# Shaping a nanobody against a bacterial WbqC family protein

The target was a bacterial WbqC family protein, or possibly one domain of it.

Target sequence: MKKIAISQSNYIPWKGYFDLINSVDVFVLYDSAQYTKNDWRNRNLLMSKRGKQWLSIPVHHSTSLQIKQIQTADNIWWKKHWKTIEQLYCKAKFFELYRQPLCDLYHSLETEMSLSKINYKFILFVNKVLGIETEICFDDTFEHGSGQSEKLLAICQQLQATTYVSAPAAKSYLNESIFEEKNIHVSWFEYMSYPEYDQLGYQFEHTVSILDLLFNEGPRAKYYMMTFK

Starting nanobody: QVQLQESGGGLVQPGGSLRLSCAASGSDFIIESMGWYRQAPGKQREQVATINPFGFIRYADSVKGRFTISRDNAKNTVYLQMNSLKPEDTAVYYCNAEHTDYDDDVENSWGQGTQVTVSS

Here is the predicted structure of the unmutated complex.
């Protein structure tokens, strides 16, 4: 039995993204997809005293490119992001636990121009912190089919998947029957009711970066997620 | 600014069903969450159901199991299927969308509301 999920990379994604990762054996970053400007690929939300605030990696504008082809527009963004994170989260209960290793990660990205690789490195960092053992790989190491669902099926077959775990948003377009014809079960991931935690005393927001949860709950972060025991 | 247009309200008997829809329009915006809130006379507006762009759904306890929210991201439209309606569900139902322009704070837009009346 082998479960896989396939999704575009996101910058420091929300907790539900990591629940999807933890629900499968292999998580494929589908960065051969076309880049969408000002989407979740290069940015995400943090909490501030004024509400949700975007943290955005500057990229060269080109909607004709695939996500894997997108490059950062400068090499100082990591300093600005880190300074912002410190300012927003310095009073969070567990910020000091992650301060140095996360700062080191941001610093190491000074010479990394690939948005896709930046996202990958943050995903691996968070997986390690949460104890997620799922294999992360890129879609461009696989042959693709022709067509929207056929491309996903081809990846599943090459990975010898028995189950394709799909996020709910795909219900509007995924052709389940072609998977069933190849003896691959489509399982629809459900985001359950997440518990709330003390979010720096603010009015609670669920759809913010995983960093918010890590900084506020630290080693207990997994108890506020759905796929951990 | 995002403009929201609700439809589907009306008068129904207890036990009946209604389907609300809300389409969002406007210039260059990203919609994070969409949802439905309701306000009965003399009461504060309360959350009924919300859905984020990834499919995370929340329901008020009073409607769980009877109402179903769904979303079509391509059409920026949210739907509320209301089954087994009770007189207590009588209210004006408002569509809500959380959205941002680039580099702006997250903002909320509201529809004008659609009346749902459940009466014998």
């Amino acid at each position: 039995m082998k479960k896989i999920a396939i999704s575009q990379s996101n910058y420091i994604p929300w907790k539900g993204y990591f629940d999807l990762i933890n629900s499968v054996d292999v998580f494929v970053l589908y960065d051969s997809a076309q880049y969408t400007k000002n989407d979740w690929r290069n940015r995400n939300l943090l909490m501030s005293k004024r509400g949700k605030q975007w943290l955005s990696i500057p990229v060269h504008h080109s909607t004709s490119l695939q996500i894997k082809q997108i490059q950062t527009a400068d090499n100082i963004w990591w300093k600005k992001h880190w300074k912002t994170i410190e300012q927003l989260y310095c009073k969070a209960k567990f910020f000091e636990l992650y301060r140095q290793p996360l700062c080191d990660l941001y610093h190491s990205l000074e010479t990394e121009m690939s948005l896709s690789k930046i996202n990958y490195k943050f995903i691996l960092f968070v997986n390690k912190v949460l104890g997620i053992e799922t294999e992360i790989c890129f879609d461009d190491t696989f042959e693709h089919g022709s067509g929207q669902s056929e491309k996903l099926l081809a990846i599943c077959q090459q990975l010898q998947a028995t189950t394709y775990v799909s996020a709910p948003a795909a219900k509007s377009y995924l052709n389940e029957s072609i998977f069933e014809e190849k003896n691959i079960h489509v399982s629809w991931f459900e985001y359950m009711s997440y518990p709330e935690y003390d979010q720096l005393g603010y009015q609670f927001e669920h759809t913010v970066s995983i960093l918010d949860l890590l900084f506020n709950e630290g080693p207990r972060a997994k108890y506020y997620m759905m796929t951990f025991k | 600014q995002v403009q929201l247009q609700e439809s589907g309200g009306g008068l129904v008997q207890p036990g009946g069903s209604l389907r609300l829809s809300c389409a969002a329009s406007g210039s260059d915006f990203i919609i994070e969450s969409m949802g439905w809130y309701r306000q009965a006379p003399g009461k504060q507006r309360e959350q009924v159901a919300t859905i984020n762009p990834f499919g995370f759904i929340r329901y008020a306890d009073s409607v769980k199991g009877r109402f179903t929210i769904s979303r079509d991201n391509a059409k920026n439209t949210v739907y509320l299927q209301m089954n087994s309606l009770k007189p207590e569900d009588t209210a004006v139902y408002y569509c809500n969308a959380e959205h941002t322009d680039y580099d702006d704070d997250v903002e909320n837009s509201w529809g004008q509301g659609t009346q749902v009346t459940v009466s014998s």

Numbering runs sequentially along each chain, without an antibody scheme. All structures and binding effects here were computed rather than measured, and may be mistaken.

The starting design sat on a largely aromatic surface. In CDR2, Phe54 lay against target Trp14, Trp40, Tyr191 and Thr207, and Phe56 against target Trp14, Tyr191, Tyr194 and His206. Binder Asn52 hydrogen-bonded to target Thr207, while binder Arg58 paired with target Glu196 and touched His206. Target Trp40 also met binder Pro53 and Glu32, and target Asn38 met binder Ile30. From CDR3, Thr100 hydrogen-bonded to target Trp54, and Glu98 and Val106 engaged target Lys52.

## Step 1: Phe56→Arg + Tyr102→Ser + Val106→Gln

This variant showed greatly reduced predicted binding. The nanobody adopted a different pose, with Arg56 hydrogen-bonding to the backbone of target Met225, Met226 and Phe228, and Gln106 to target Pro219 and Tyr223. Binder position 102 had no steady contact before or after. A charged side chain probably suited the aromatic pocket of Phe56 poorly, though it was not tested alone.

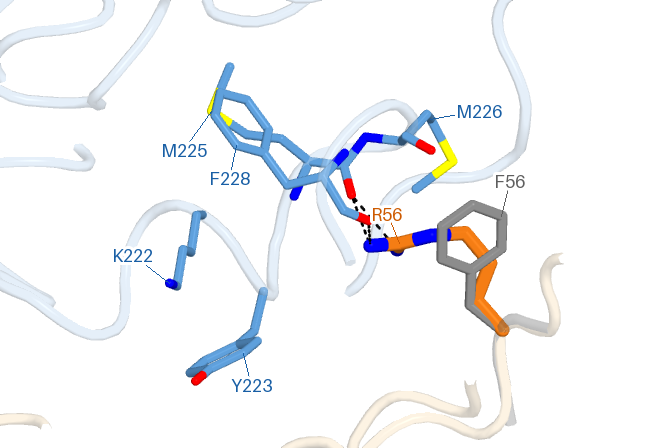
Phe56→Arg near target Met225, Met226 and Phe228, with the old binder laid onto the new pose, the old side chain gray, the new one orange and target residues blue. Only one of the repeated predictions is pictured each time, with dashes for its possible hydrogen bonds; the description keeps to bonds found in a majority of the models.

## Step 2: Pro53→Arg + Arg58→Tyr

The pair was classed as strongly affinity-lowering in the prediction. No reliable placement emerged, so only the old contacts offered clues. Arginine may have been too bulky where proline had rested against target Trp40, and tyrosine could not reproduce the salt bridge to target Glu196.

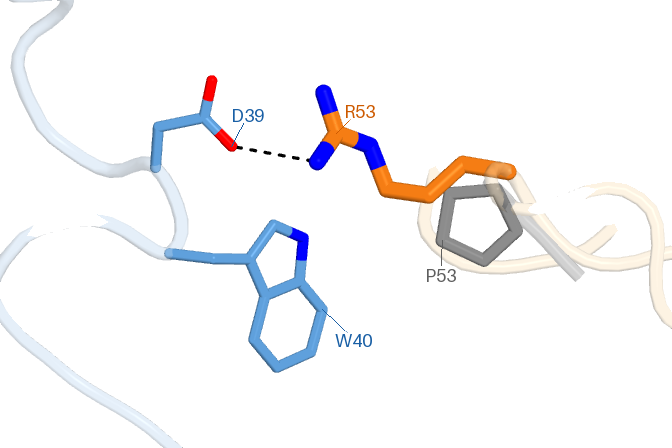
Pro53→Arg beside target Asp39 and Trp40.

## Step 3: Asn52→Asp + Asp105→Glu

When these substitutions entered the working design, modelled binding weakened sharply and the pose became uncertain. Binder Asp105 had no steady partner, making position 52 the likelier cause. Aspartate resembles asparagine in shape, but adds charge and lacks the amide donor, which may have mattered for the hydrogen bond to target Thr207.

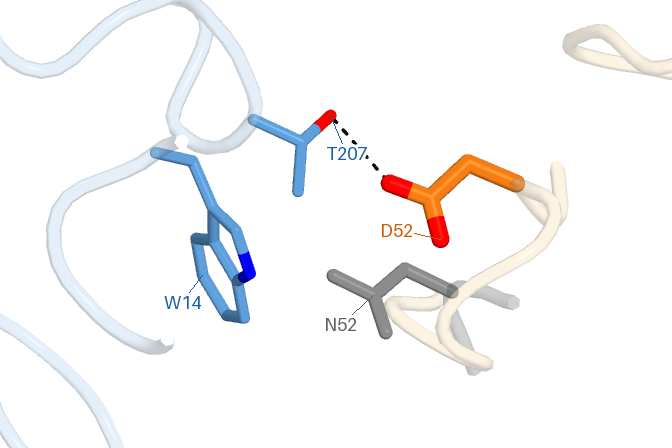
Asn52→Asp with target Trp14 and Thr207.

## Step 4: Ile30→Leu + Glu32→Leu + Phe54→Tyr

The model estimated that this combination greatly diminished binding, and it could not settle on a pose. Both CDR1 contacts, to target Asn38 and Trp40, were altered at once. Tyrosine also added a hydroxyl to a ring surrounded by target aromatics, where it may have lacked room or a partner.

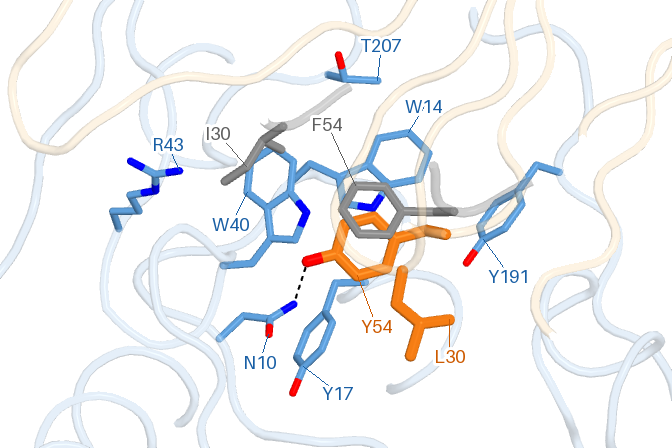
Phe54→Tyr and Ile30→Leu amid target Trp14, Trp40, Arg43, Tyr191 and Thr207.

## Step 5: Glu32→Asp + Pro53→Thr + Phe54→Leu

The predicted effect of these substitutions was to weaken binding. Binder Asp32 traded target Trp40 for Trp54 and a salt bridge with Arg43, and binder Thr53 hydrogen-bonded to target Trp40. Binder Leu54 kept target Trp14, Trp40 and Thr207 but no longer reached Tyr191, while binder Ile30 lost target Asn38. The new polar bonds apparently did not repay the lost packing.

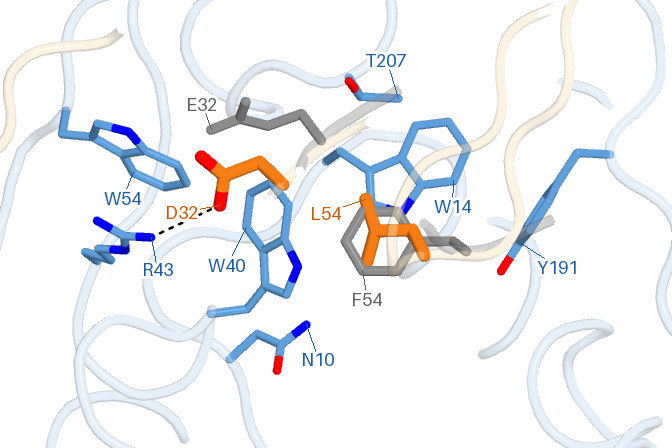
Phe54→Leu and Glu32→Asp with target Trp14, Trp40, Arg43, Trp54 and Tyr191.

## Step 6: Phe56→Ile + Thr100→His + Asp104→Leu

Per the model, binding after these substitutions fell far below that of the working design, leaving no dependable pose. Isoleucine branches close to the backbone and may have fitted the Phe56 pocket badly. Histidine could equally have disrupted the hydrogen bond from binder Thr100 to target Trp54, a residue that binder Asp104 had only grazed.

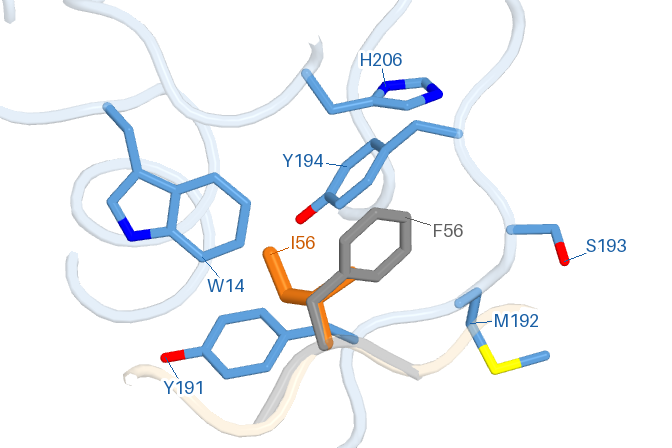
Phe56→Ile, laid onto the earlier pose, among target Trp14, Tyr191, Tyr194 and His206.

## Step 7: Ile30→Leu + Glu32→Ile + Tyr102→Asp

This variant showed much poorer computed binding and could not be placed reliably. Binder Ile30 and Glu32 had touched target Asn38 and Trp40, while binder Tyr102 had no steady partner. Those contacts did not explain so large a drop.

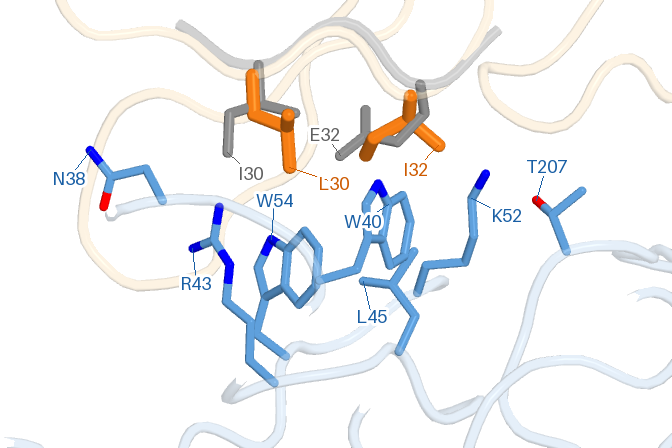
Ile30→Leu and Glu32→Ile near target Asn38, Trp40, Leu45, Lys52 and Trp54.

## Step 8: Ile30→Val + Phe56→Asn + Tyr102→Arg

The prediction marked this set as strongly affinity-lowering, with the docking unresolved. Valine shortened the side chain facing target Asn38, and arginine added charge at a position without steady contacts. The likelier cost was a small polar asparagine where phenylalanine had covered target Trp14, Tyr191 and Tyr194.

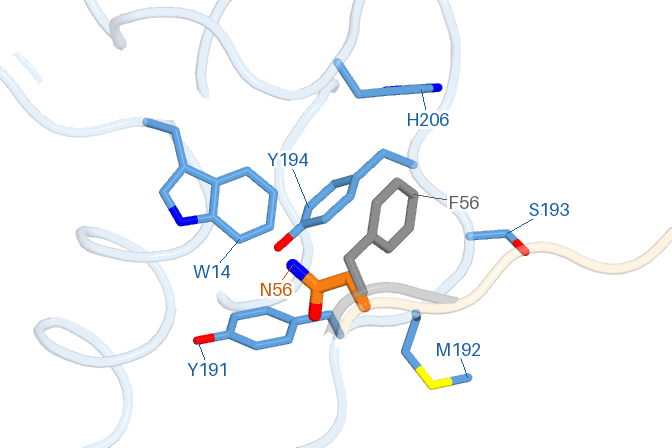
Phe56→Asn, laid onto the earlier pose, facing target Trp14, Tyr191, Tyr194 and His206.

## Step 9: Ile30→Lys + Phe54→Val + Phe56→Ser

With these substitutions in the working design, expected binding was drastically weakened and no convincing complex formed. Both CDR2 rings gave way to small side chains, presumably leaving the surface around target Trp14 and Tyr191 poorly filled. Lysine also brought charge to the contact with target Asn38.

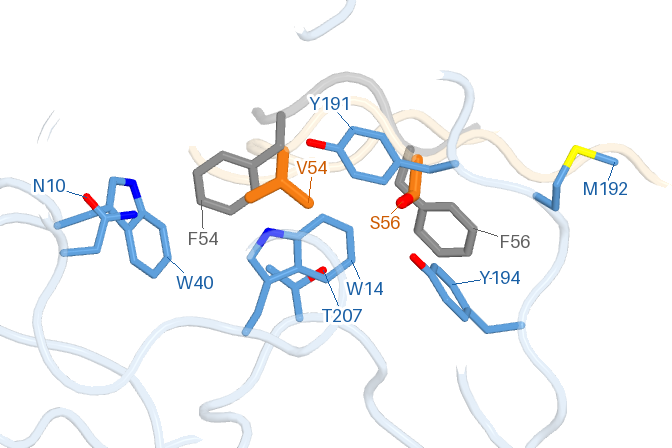
Phe54→Val and Phe56→Ser, laid onto the earlier pose, with target Trp14, Trp40, Tyr191 and Tyr194.

## Step 10: Glu32→Trp + Phe54→Met + Tyr102→Thr

The model estimated a steep loss of binding for this trio and gave no trustworthy pose. Methionine is hydrophobic but lacks a flat face to offer target Trp14 and Trp40. Tryptophan at binder position 32 may also have crowded target Trp40. The starting design therefore remained the working design.

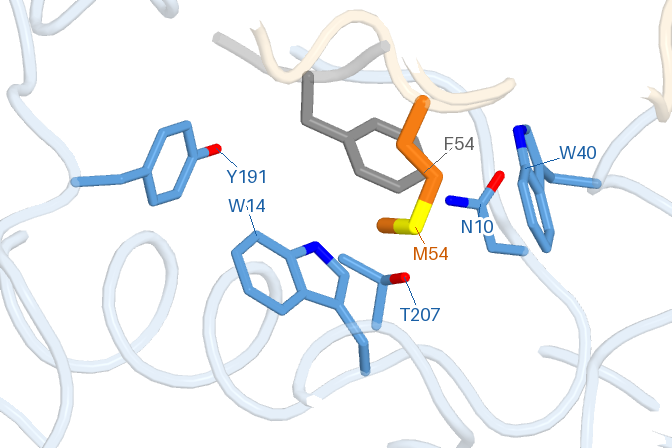
Phe54→Met among target Trp14, Trp40, Tyr191 and Thr207.

## Step 11: Ile57→Pro + Tyr102→Asp

What this pair did to predicted binding was strengthen it, and it became the working design. Neither original residue had a steady contact. Now binder Pro57 brushed target Tyr191, and binder Asp102 brushed target Lys37 and Asn38. Binder Asp104 also formed a salt bridge with target Arg43 and rested against Trp54. Proline may have stiffened CDR2 while aspartate suited the nearby positive charge, but neither was isolated.

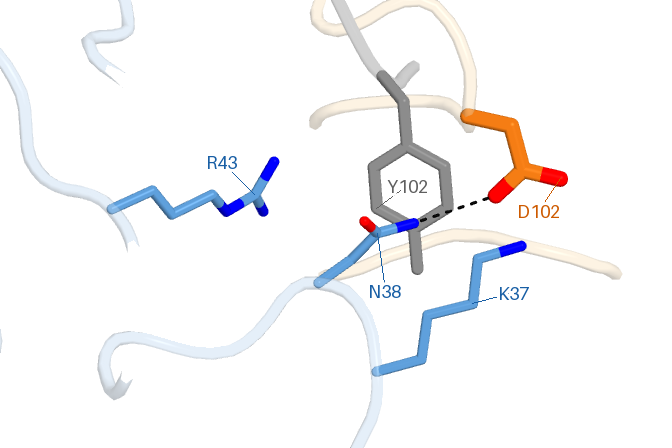
Tyr102→Asp near target Lys37, Asn38 and Arg43.

## Step 12: Asp102→Trp + Asp104→Asn

Per the model, binding moved far downward after these substitutions, and the pose lost definition. Both removed negative charge from CDR3. Asparagine could not sustain the salt bridge to target Arg43, and tryptophan put bulk beside target Lys37 and Asn38. Neither substitution was kept.

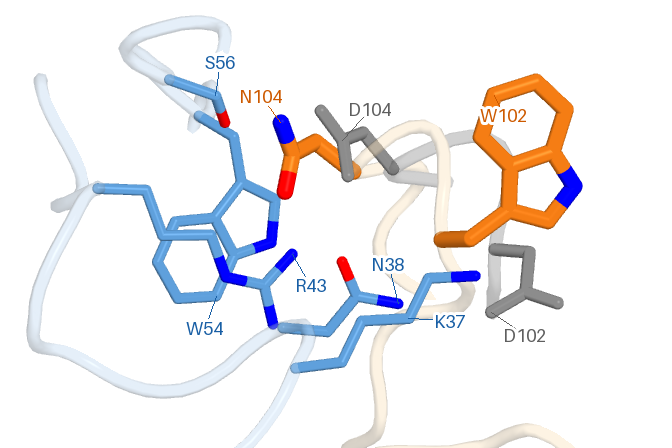
Asp104→Asn and Asp102→Trp, laid onto the earlier pose, with target Lys37, Asn38, Arg43 and Trp54.

## Step 13: Glu32→Ile + Phe56→Leu + His99→Tyr

This variant showed improved predicted binding, and all three substitutions were carried forward. Where binder Glu32 had touched target Trp40 and Trp54, isoleucine lay against target Leu45, Lys52 and Trp54, a plausible home for a hydrophobic group. Binder Leu56 retained the partners of phenylalanine, suggesting that its pocket needed suitably shaped hydrophobic bulk more than a ring. Binder Tyr99, like the histidine, made no steady contact. Elsewhere, binder Ile30 gained target Trp40, and target Thr207 exchanged binder Phe54 for Pro53.

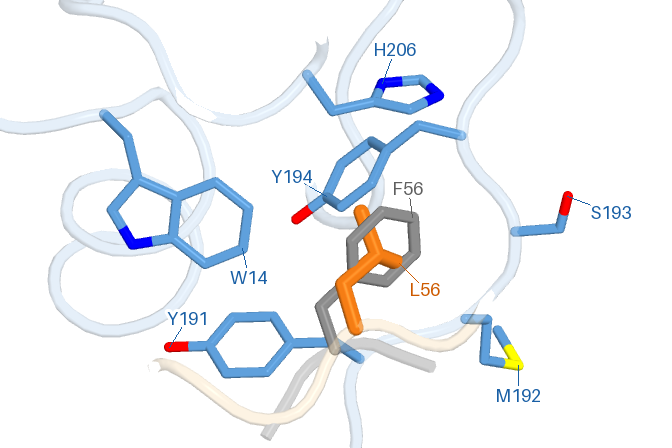
Phe56→Leu among target Trp14, Tyr191, Tyr194 and His206.

## Step 14: Ile30→Leu + Pro53→Ser + Arg58→Thr

This set was predicted to be affinity-enhancing and became the working design. Binder Leu30 kept target Asn38, Asp39 and Trp40 and also reached Trp54. Binder Ser53 replaced the packing of proline with a hydrogen bond to target Trp40. Binder Thr58 gave up the salt bridge to target Glu196 and only skimmed His206, so that bridge appeared dispensable here. Binder Ile32 and Phe54 both picked up target Thr207, and binder Asp102 formed a salt bridge with target Lys37.

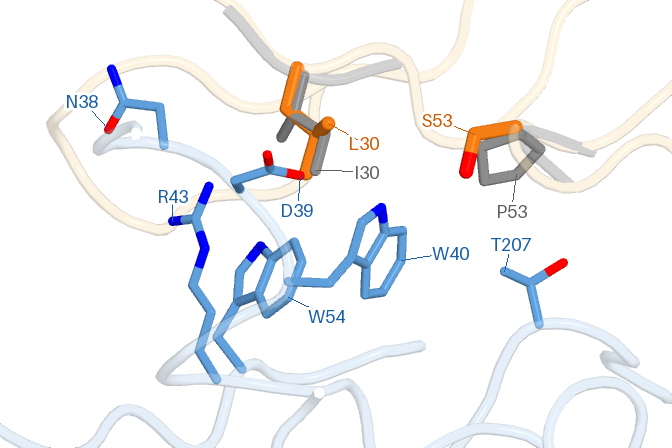
Ile30→Leu and Pro53→Ser near target Asn38, Asp39, Trp40 and Trp54.

## The resulting design

The best design combined steps 11, 13 and 14. Its predicted binding far exceeded that of the start, with a confidently modelled interface.

Final nanobody: QVQLQESGGGLVQPGGSLRLSCAASGSDFLIISMGWYRQAPGKQREQVATINSFGLPTYADSVKGRFTISRDNAKNTVYLQMNSLKPEDTAVYYCNAEYTDDDDDVENSWGQGTQVTVSS

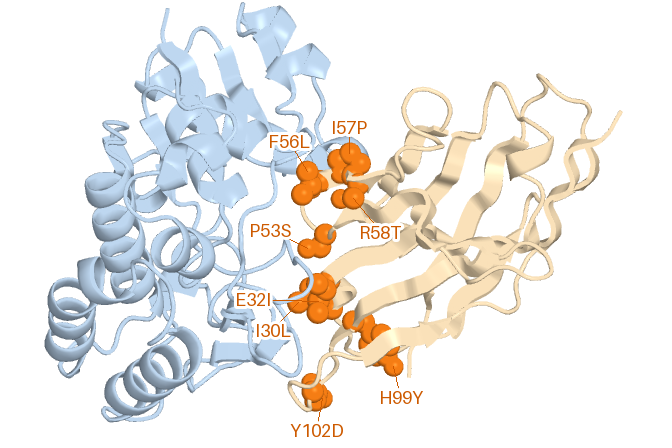
The whole final complex, with the target pale blue, the binder pale orange and side chains that differ from the start as orange spheres.

## What this target wants

The predictions favored hydrophobic cover for the target's aromatic surface: binder Phe54 against target Trp14 and Trp40, and leucine or phenylalanine at binder position 56 against target Trp14, Tyr191, Tyr194 and His206. In CDR1, they favored Leu30 by target Trp40 and Ile32 by target Leu45 and Trp54.

Around that core, they favored small polar side chains, with binder Asn52, Ser53 and Thr100 hydrogen-bonding to target Thr207, Trp40 and Trp54, respectively. Acidic CDR3 residues met the target's positive charges: binder Glu98 with target Lys52, binder Asp102 with target Lys37, and binder Asp104 with target Arg43.

The predictions argued against replacing binder Phe54, putting polar or charged groups at position 56, adding charge at 52 or 53, and removing the CDR3 acids. These warnings all came from combined substitutions, and context mattered: Leu30, Ile32 and Asp102 fared badly together in step 7, yet all belonged to the best design.